# Tuning a minibinder against a phage tail terminator-like protein

The target, a phage tail terminator-like protein from Phenylobacterium sp.: MSSEQAMRGILQTRLLTLGWAEWTAFEGKGFADGREPNGTIPYQEVETRFASAVPIGLARTDMLGGTFQVRLMWPVAQVRASGIGAPNARAEAIKALFPRTWKQKTGGQTVKITRAPAITRGPPQGDRDVTIVRVRFADR

The starting binder, 69 residues long: QKMSAEEFKELLENLAKEKGVDEEKAAHLIRALVFLYENGLFPFESEEQMKEAIEFLREVFKEKKKREQ

A model of the two together, with the target as the first chain:
Amino acid sequence: MSSEQAMRGILQTRLLTLGWAEWTAFEGKGFADGREPNGTIPYQEVETRFASAVPIGLARTDMLGGTFQVRLMWPVAQVRASGIGAPNARAEAIKALFPRTWKQKTGGQTVKITRAPAITRGPPQGDRDVTIVRVRFADR
Amino acid sequence: QKMSAEEFKELLENLAKEKGVDEEKAAHLIRALVFLYENGLFPFESEEQMKEAIEFLREVFKEKKKREQ
Repeated sequence: MSSEQAMRGILQTRLLTLGWAEWTAFEGKGFADGREPNGTIPYQEVETRFASAVPIGLARTDMLGGTFQVRLMWPVAQVRASGIGAPNARAEAIKALFPRTWKQKTGGQTVKITRAPAITRGPPQGDRDVTIVRVRFADR
Repeated sequence: QKMSAEEFKELLENLAKEKGVDEEKAAHLIRALVFLYENGLFPFESEEQMKEAIEFLREVFKEKKKREQ
């Protein structure tokens, strides 16, 4: 749906203001220029999952929302050598982009942050140490 | 009529220049935004929606410049 795509665009575009435009794997599409990072380059993966509201005991709701997830894929060797400081610093910078006071409208669509973003450790994935930033959003 | 990907790229280049974003840093961002545009992440269905999107993108480059400093 165009509303979901507009919300993806808003969230992804704001993330890109922190750099790594070349090192972002977009959901279902990969990297914008087709260039994959080698094993020494940290990168980020984005995913947006929309939630459906079921009107039980309520009038119909048109609210659209979900979770915008950024997975920071850091070389395990670098984390083993230097600790989690670098991935945590980037995760905190991403969290700071999406405070509960932030909202944006474009394309007839609004995105509002509904909770302070969460930072968690993910399971290792191959040679990558994983840090996850989850951003909860809605259209109101 | 919907803006072509080349027209969108030119728009982004002009916004980056307007905000003084470093040329090499702007190139990667512009490439990614054009990629998103080609994949339907900036649907413009009306003149009003197009104006809103341009203002959003203008603020994006303003924010990009701010974070370079």

The site centred on a target helix running from Gln5 to Leu18. On one side lay Phe26 and loops carrying Glu22, Lys29 and Asp33; on the other, the Gln104 to Thr106 strand and the loop after it. The binder met this surface with its second and third helices and the loop between them.

All structures and binding effects here were computed, not measured. Each mutant was built from the best binder so far, the working design, and compared with it.

## 1. Val60 to His

This third-helix substitution was predicted to impair binding severely. Valine had rested against the target's Thr13 and Thr17, but the mutant could not be placed with confidence. A bulky, polar ring may not fit there.

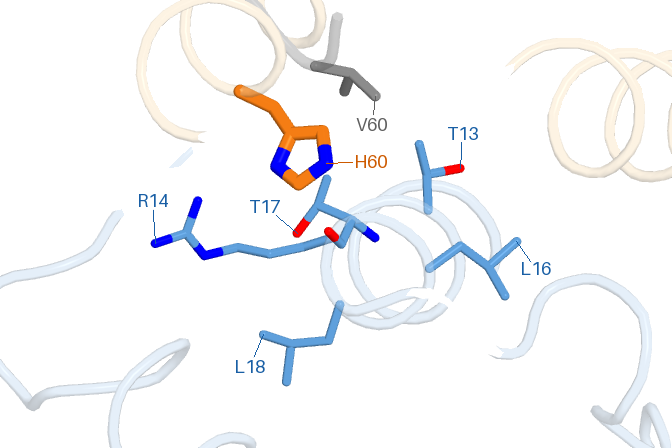
Val60 to His, overlaid on the earlier pose near target Thr13 and Thr17, with the old side chain gray, the new one orange and target residues blue. Here and below, any dashes link polar atoms that lie close in one sampled model; the text goes by what most predictions agree on, which may be fewer bonds.

## 2. His28 to Leu and Ala32 to Val

Predicted affinity fell with this second-helix pair. Leu28 touched the target's Glu22, as histidine had, and Val32 pressed against target Ala21 and Phe26, which alanine had only grazed. These contacts do not explain the loss, and neither substitution can be blamed alone.

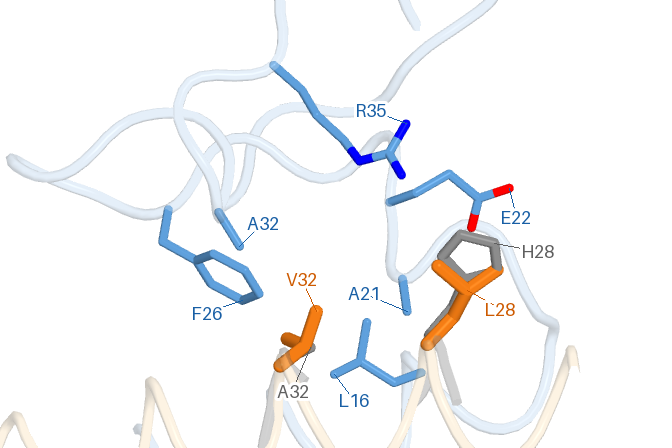
His28 to Leu and Ala32 to Val, with target Ala21, Glu22 and Phe26.

## 3. Arg31 to Ala

Computed binding went down. Arginine had reached from the second helix to the target's Asp33, whereas alanine only brushed target Ala32. A long, positive side chain probably suits this acidic neighbour.

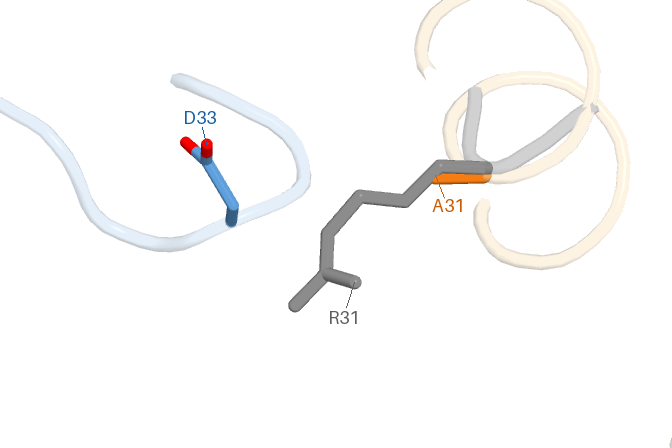
Arg31 to Ala, beside target Asp33.

## 4. Glu63 to Pro

Proline here was predicted to be strongly deleterious. The glutamate's contact with target Thr17 disappeared, as did the salt bridge from binder Glu52 to target Lys105. Proline cannot donate a backbone hydrogen bond, so it may have distorted the third helix.

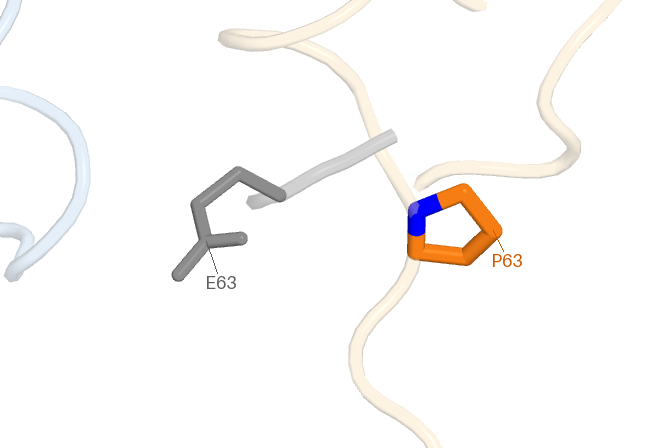
Glu63 to Pro, with the old binder overlaid on the new pose and no target residue near enough to draw.

## 5. Ala53 to Glu

Predicted affinity dropped sharply. Alanine's backbone had hydrogen-bonded to target Thr106. Glutamate bonded to both Thr106 and the Gly107 backbone, but binder Leu41 lost touch with target Arg8 and Gly9. The new bonds perhaps could not repay the cost of confining a long, charged side chain.

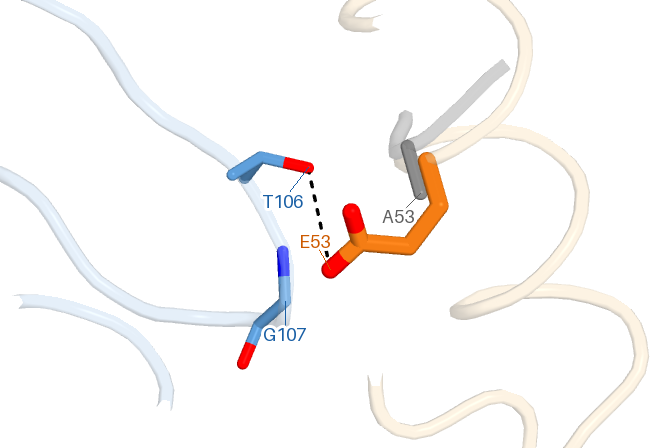
Ala53 to Glu, with target Thr106 and Gly107.

## 6. Leu36 to Ile

This second-helix substitution was predicted to weaken binding. Both isomers touched the target's Phe26, so the contacts say little. Isoleucine branches closer to the backbone and may fill the space less well.

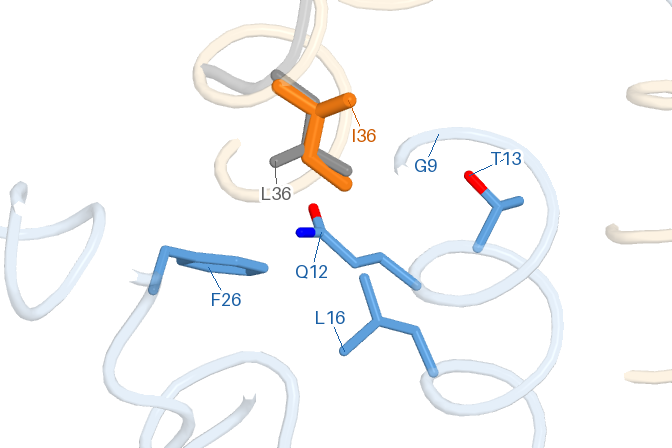
Leu36 to Ile, among target Gln12, Thr13, Leu16 and Phe26.

## 7. His28 to Pro and Leu41 to Met

Together, these were predicted to improve binding, and the mutant became the working design. In the binder's loop, Met41 kept leucine's contacts with target Arg8 and Gly9 and added Gln5. Pro28 only skimmed target Ala21 and Glu22. Methionine's flexible reach may have helped, but neither substitution was tested alone.

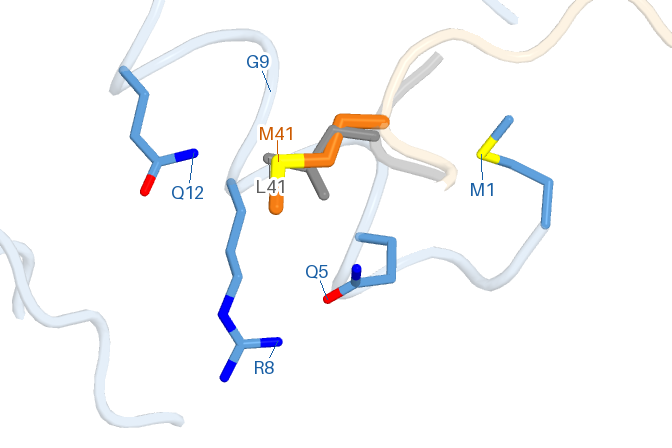
Leu41 to Met, with target Gln5, Arg8 and Gly9.

## 8. Phe56 to Tyr

The added hydroxyl was predicted to be neutral, so Phe56 stayed. Both rings sat among the target's Ile10, Thr13, Gln104 and Thr106. Tyrosine also hydrogen-bonded to the backbone of target Ile10 and Arg14, while binder Asn39 lost its bond to target Lys29.

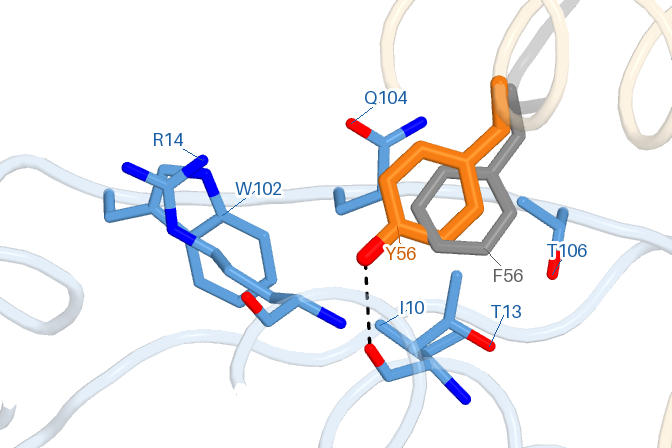
Phe56 to Tyr, among target Ile10, Thr13, Arg14, Gln104 and Thr106.

## 9. Val60 to Ala

Computed binding went down steeply. Alanine gave up valine's contact with target Thr13 and scarcely reached Thr17. Taken with the histidine mutant, this suggested a spot that needs filling with something of about valine's size.

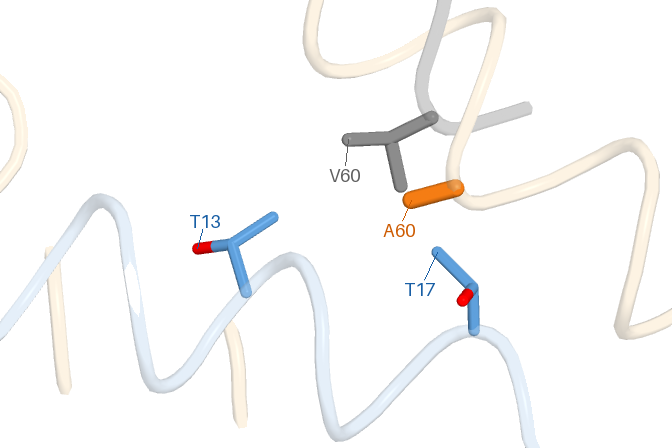
Val60 to Ala, facing target Thr13 and Thr17.

## 10. Phe56 to Asn

Asparagine was predicted to weaken binding greatly. The ring's contacts with the target's helix and strand vanished, leaving a faint touch on Thr17, and binder Leu33 came away from target Thr13. Since tyrosine was tolerated, the large ring was probably what mattered.

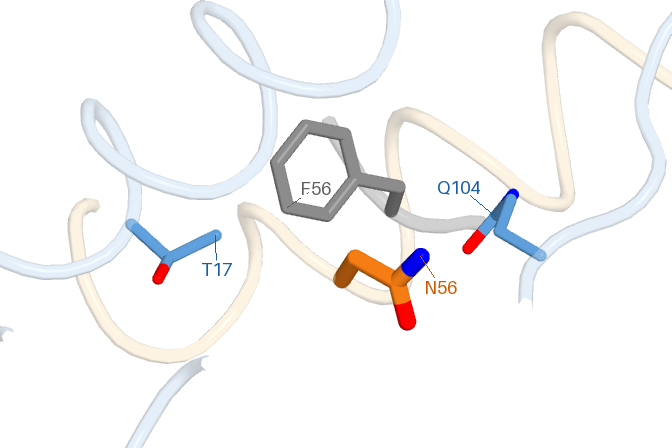
Phe56 to Asn near target Thr17 and Gln104, with the old binder overlaid on the new pose.

## 11. Ala53 to Ser

Predicted affinity held about level, and the substitution was not kept. Serine lay only lightly against target Thr106 and Gly107, without the earlier backbone hydrogen bond. A small polar group seemed acceptable where glutamate was not.

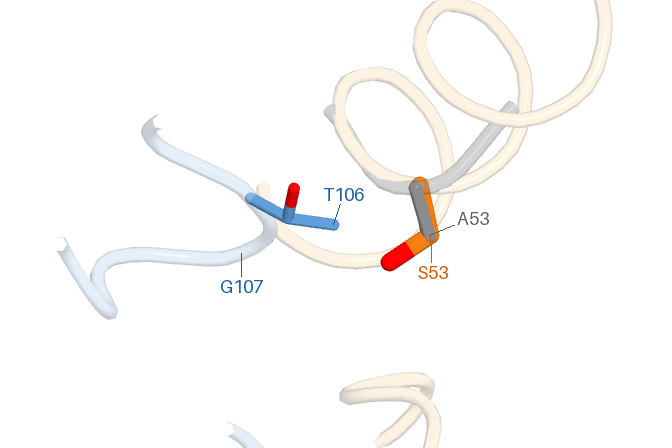
Ala53 to Ser, beside target Thr106 and Gly107.

## 12. Asn39 to Glu and Arg67 to Trp

This pair was predicted to be neutral and was set aside. Glu39 kept a backbone hydrogen bond to target Gln5 but lost asparagine's hold on Lys29, despite bringing a complementary charge. Near the binder's end, Trp67 leaned on target Thr17 instead of Leu18. Small effects may have cancelled.

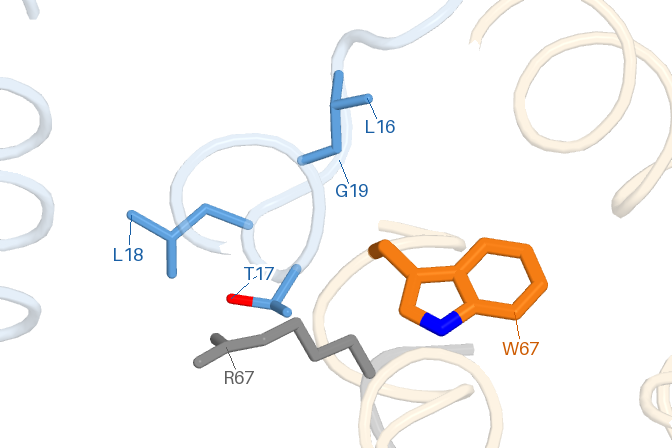
Arg67 to Trp near target Thr17 and Leu18, with the old binder overlaid on the new pose.

## 13. Leu33 to Met and Glu52 to Asn

The double substitution was predicted to impair binding badly. Met33 preserved leucine's contact with target Thr13. The shorter Asn52 touched target Thr106 but lost glutamate's hydrogen bonds to the Gly107 and Gly108 backbone. That loss is a plausible cause, though methionine may share the blame.

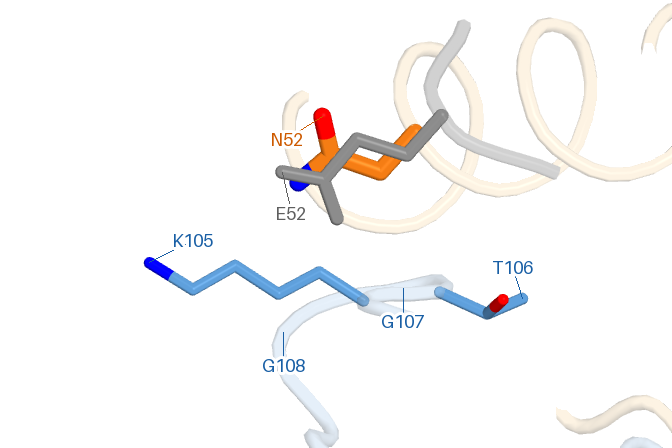
Glu52 to Asn, with target Lys105, Thr106, Gly107 and Gly108.

## 14. Phe35 to Trp and Glu45 to Phe

Predicted affinity fell a long way. Trp35 still met the target's Phe26 and Lys29 but lost its Ala32, and binder Asn39 let go of Lys29. In the loop, Glu45 had grazed target Met1, while Phe45 found no lasting partner. Crowding by tryptophan or an exposed Phe45 could each be responsible.

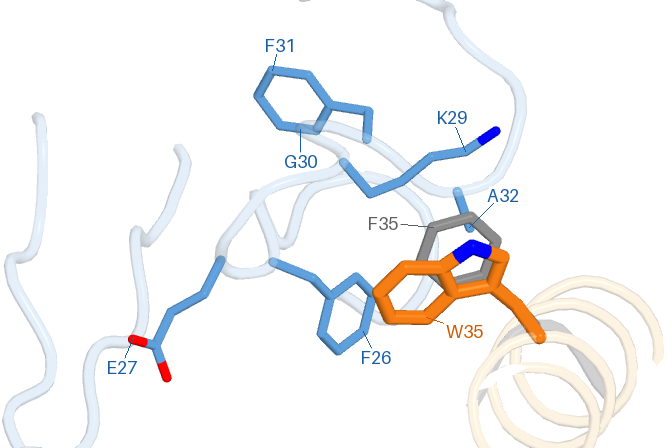
Phe35 to Trp, with target Phe26, Lys29 and Ala32.

## 15. Met41 to His

Computed binding was essentially unchanged, so Met41 remained. Histidine covered the same target residues, Gln5, Arg8 and Gly9, and added a hydrogen bond to the Gln5 backbone. Covering this patch may matter more than being nonpolar.

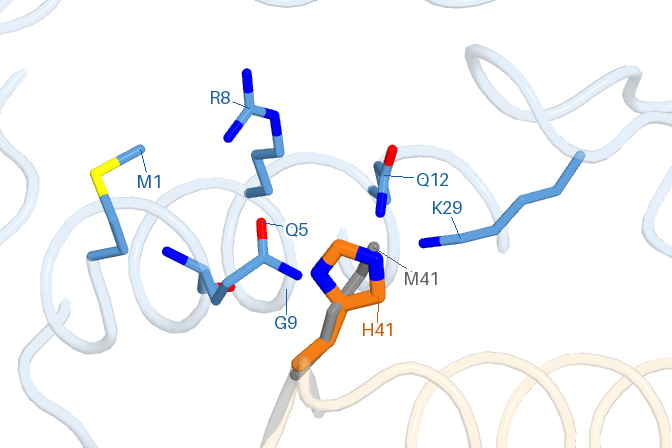
Met41 to His, with target Gln5, Arg8 and Gly9.

## 16. Leu36 to Phe

Phenylalanine was predicted to strengthen binding and joined the working design. Leucine had touched only the target's Phe26, whereas the ring also reached Gln12 and Leu16. It probably filled space that leucine and isoleucine left open, outweighing the loss of binder Asn39's bond to target Lys29.

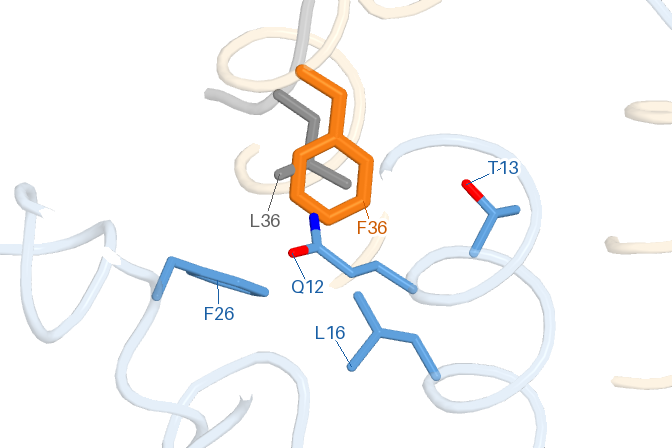
Leu36 to Phe, among target Gln12, Thr13, Leu16 and Phe26.

## 17. Ala53 to Val

Predicted affinity rose, and valine was carried forward. Alanine had by then made only glancing contact with target Thr106. Valine settled against it, and binder Pro43 now met target Gly107. Modest nonpolar bulk seemed to close a gap that serine left open, without glutamate's length or charge.

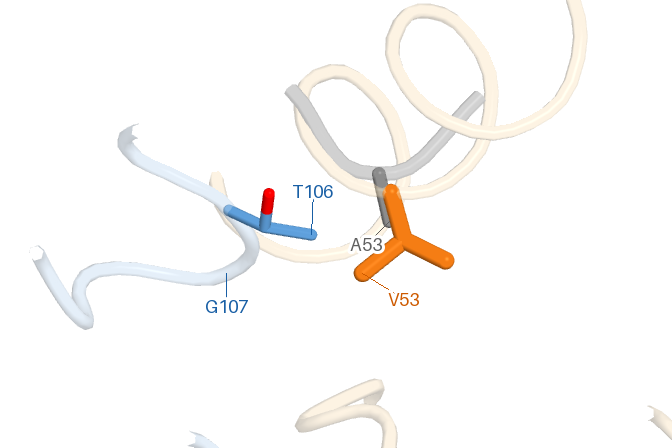
Ala53 to Val, with target Thr106 and Gly107.

## 18. Ala32 to Val and Glu63 to Leu

These substitutions were predicted to be neutral together and were not adopted. Val32 added target Leu16 and Ala21 to alanine's contact with Phe26, and Leu63 lay against target Thr17, as glutamate had. Position 63 therefore seemed not to need a charge, consistent with proline having upset the backbone.

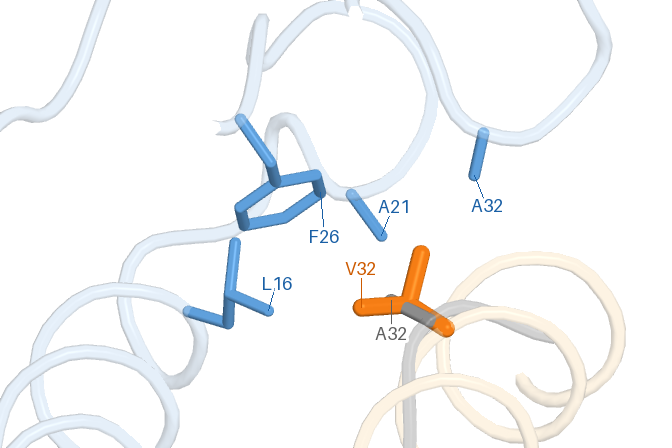
Ala32 to Val, among target Leu16, Ala21 and Phe26.

## The final design

The best binder was mutant 17, carrying His28 to Pro, Leu36 to Phe, Leu41 to Met and Ala53 to Val. Its predicted binding was far better than the starting design's, and its interface was modelled with confidence.

Final sequence: QKMSAEEFKELLENLAKEKGVDEEKAAPLIRALVFFYENGMFPFESEEQMKEVIEFLREVFKEKKKREQ

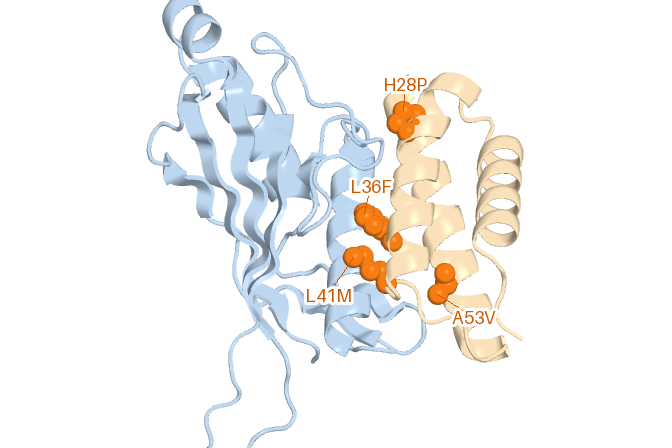
The final complex, with the target pale blue, the binder pale orange and the changed side chains as orange spheres.

## What this target wants

The predictions favored closely fitted side chains along the target's helix. Binder position 56 wanted an aromatic ring between target Ile10, Thr13, Gln104 and Thr106, and position 36 a phenylalanine spanning target Gln12, Leu16 and Phe26. Valine suited position 60, against target Thr13, and position 53, against Thr106.

Around that core, the predictions favored Arg31 near target Asp33, and methionine or histidine at 41 over target Gln5, Arg8 and Gly9. Glu52 and Phe35 looked worth keeping, though each was changed only as part of a pair.

They argued against shrinking positions 31, 56 or 60, and against histidine at 60, isoleucine at 36, glutamate at 53 and proline at 63. Extra side-chain hydrogen bonds at 41, 53 and 56 brought no predicted gain, while both beneficial single substitutions added nonpolar contact.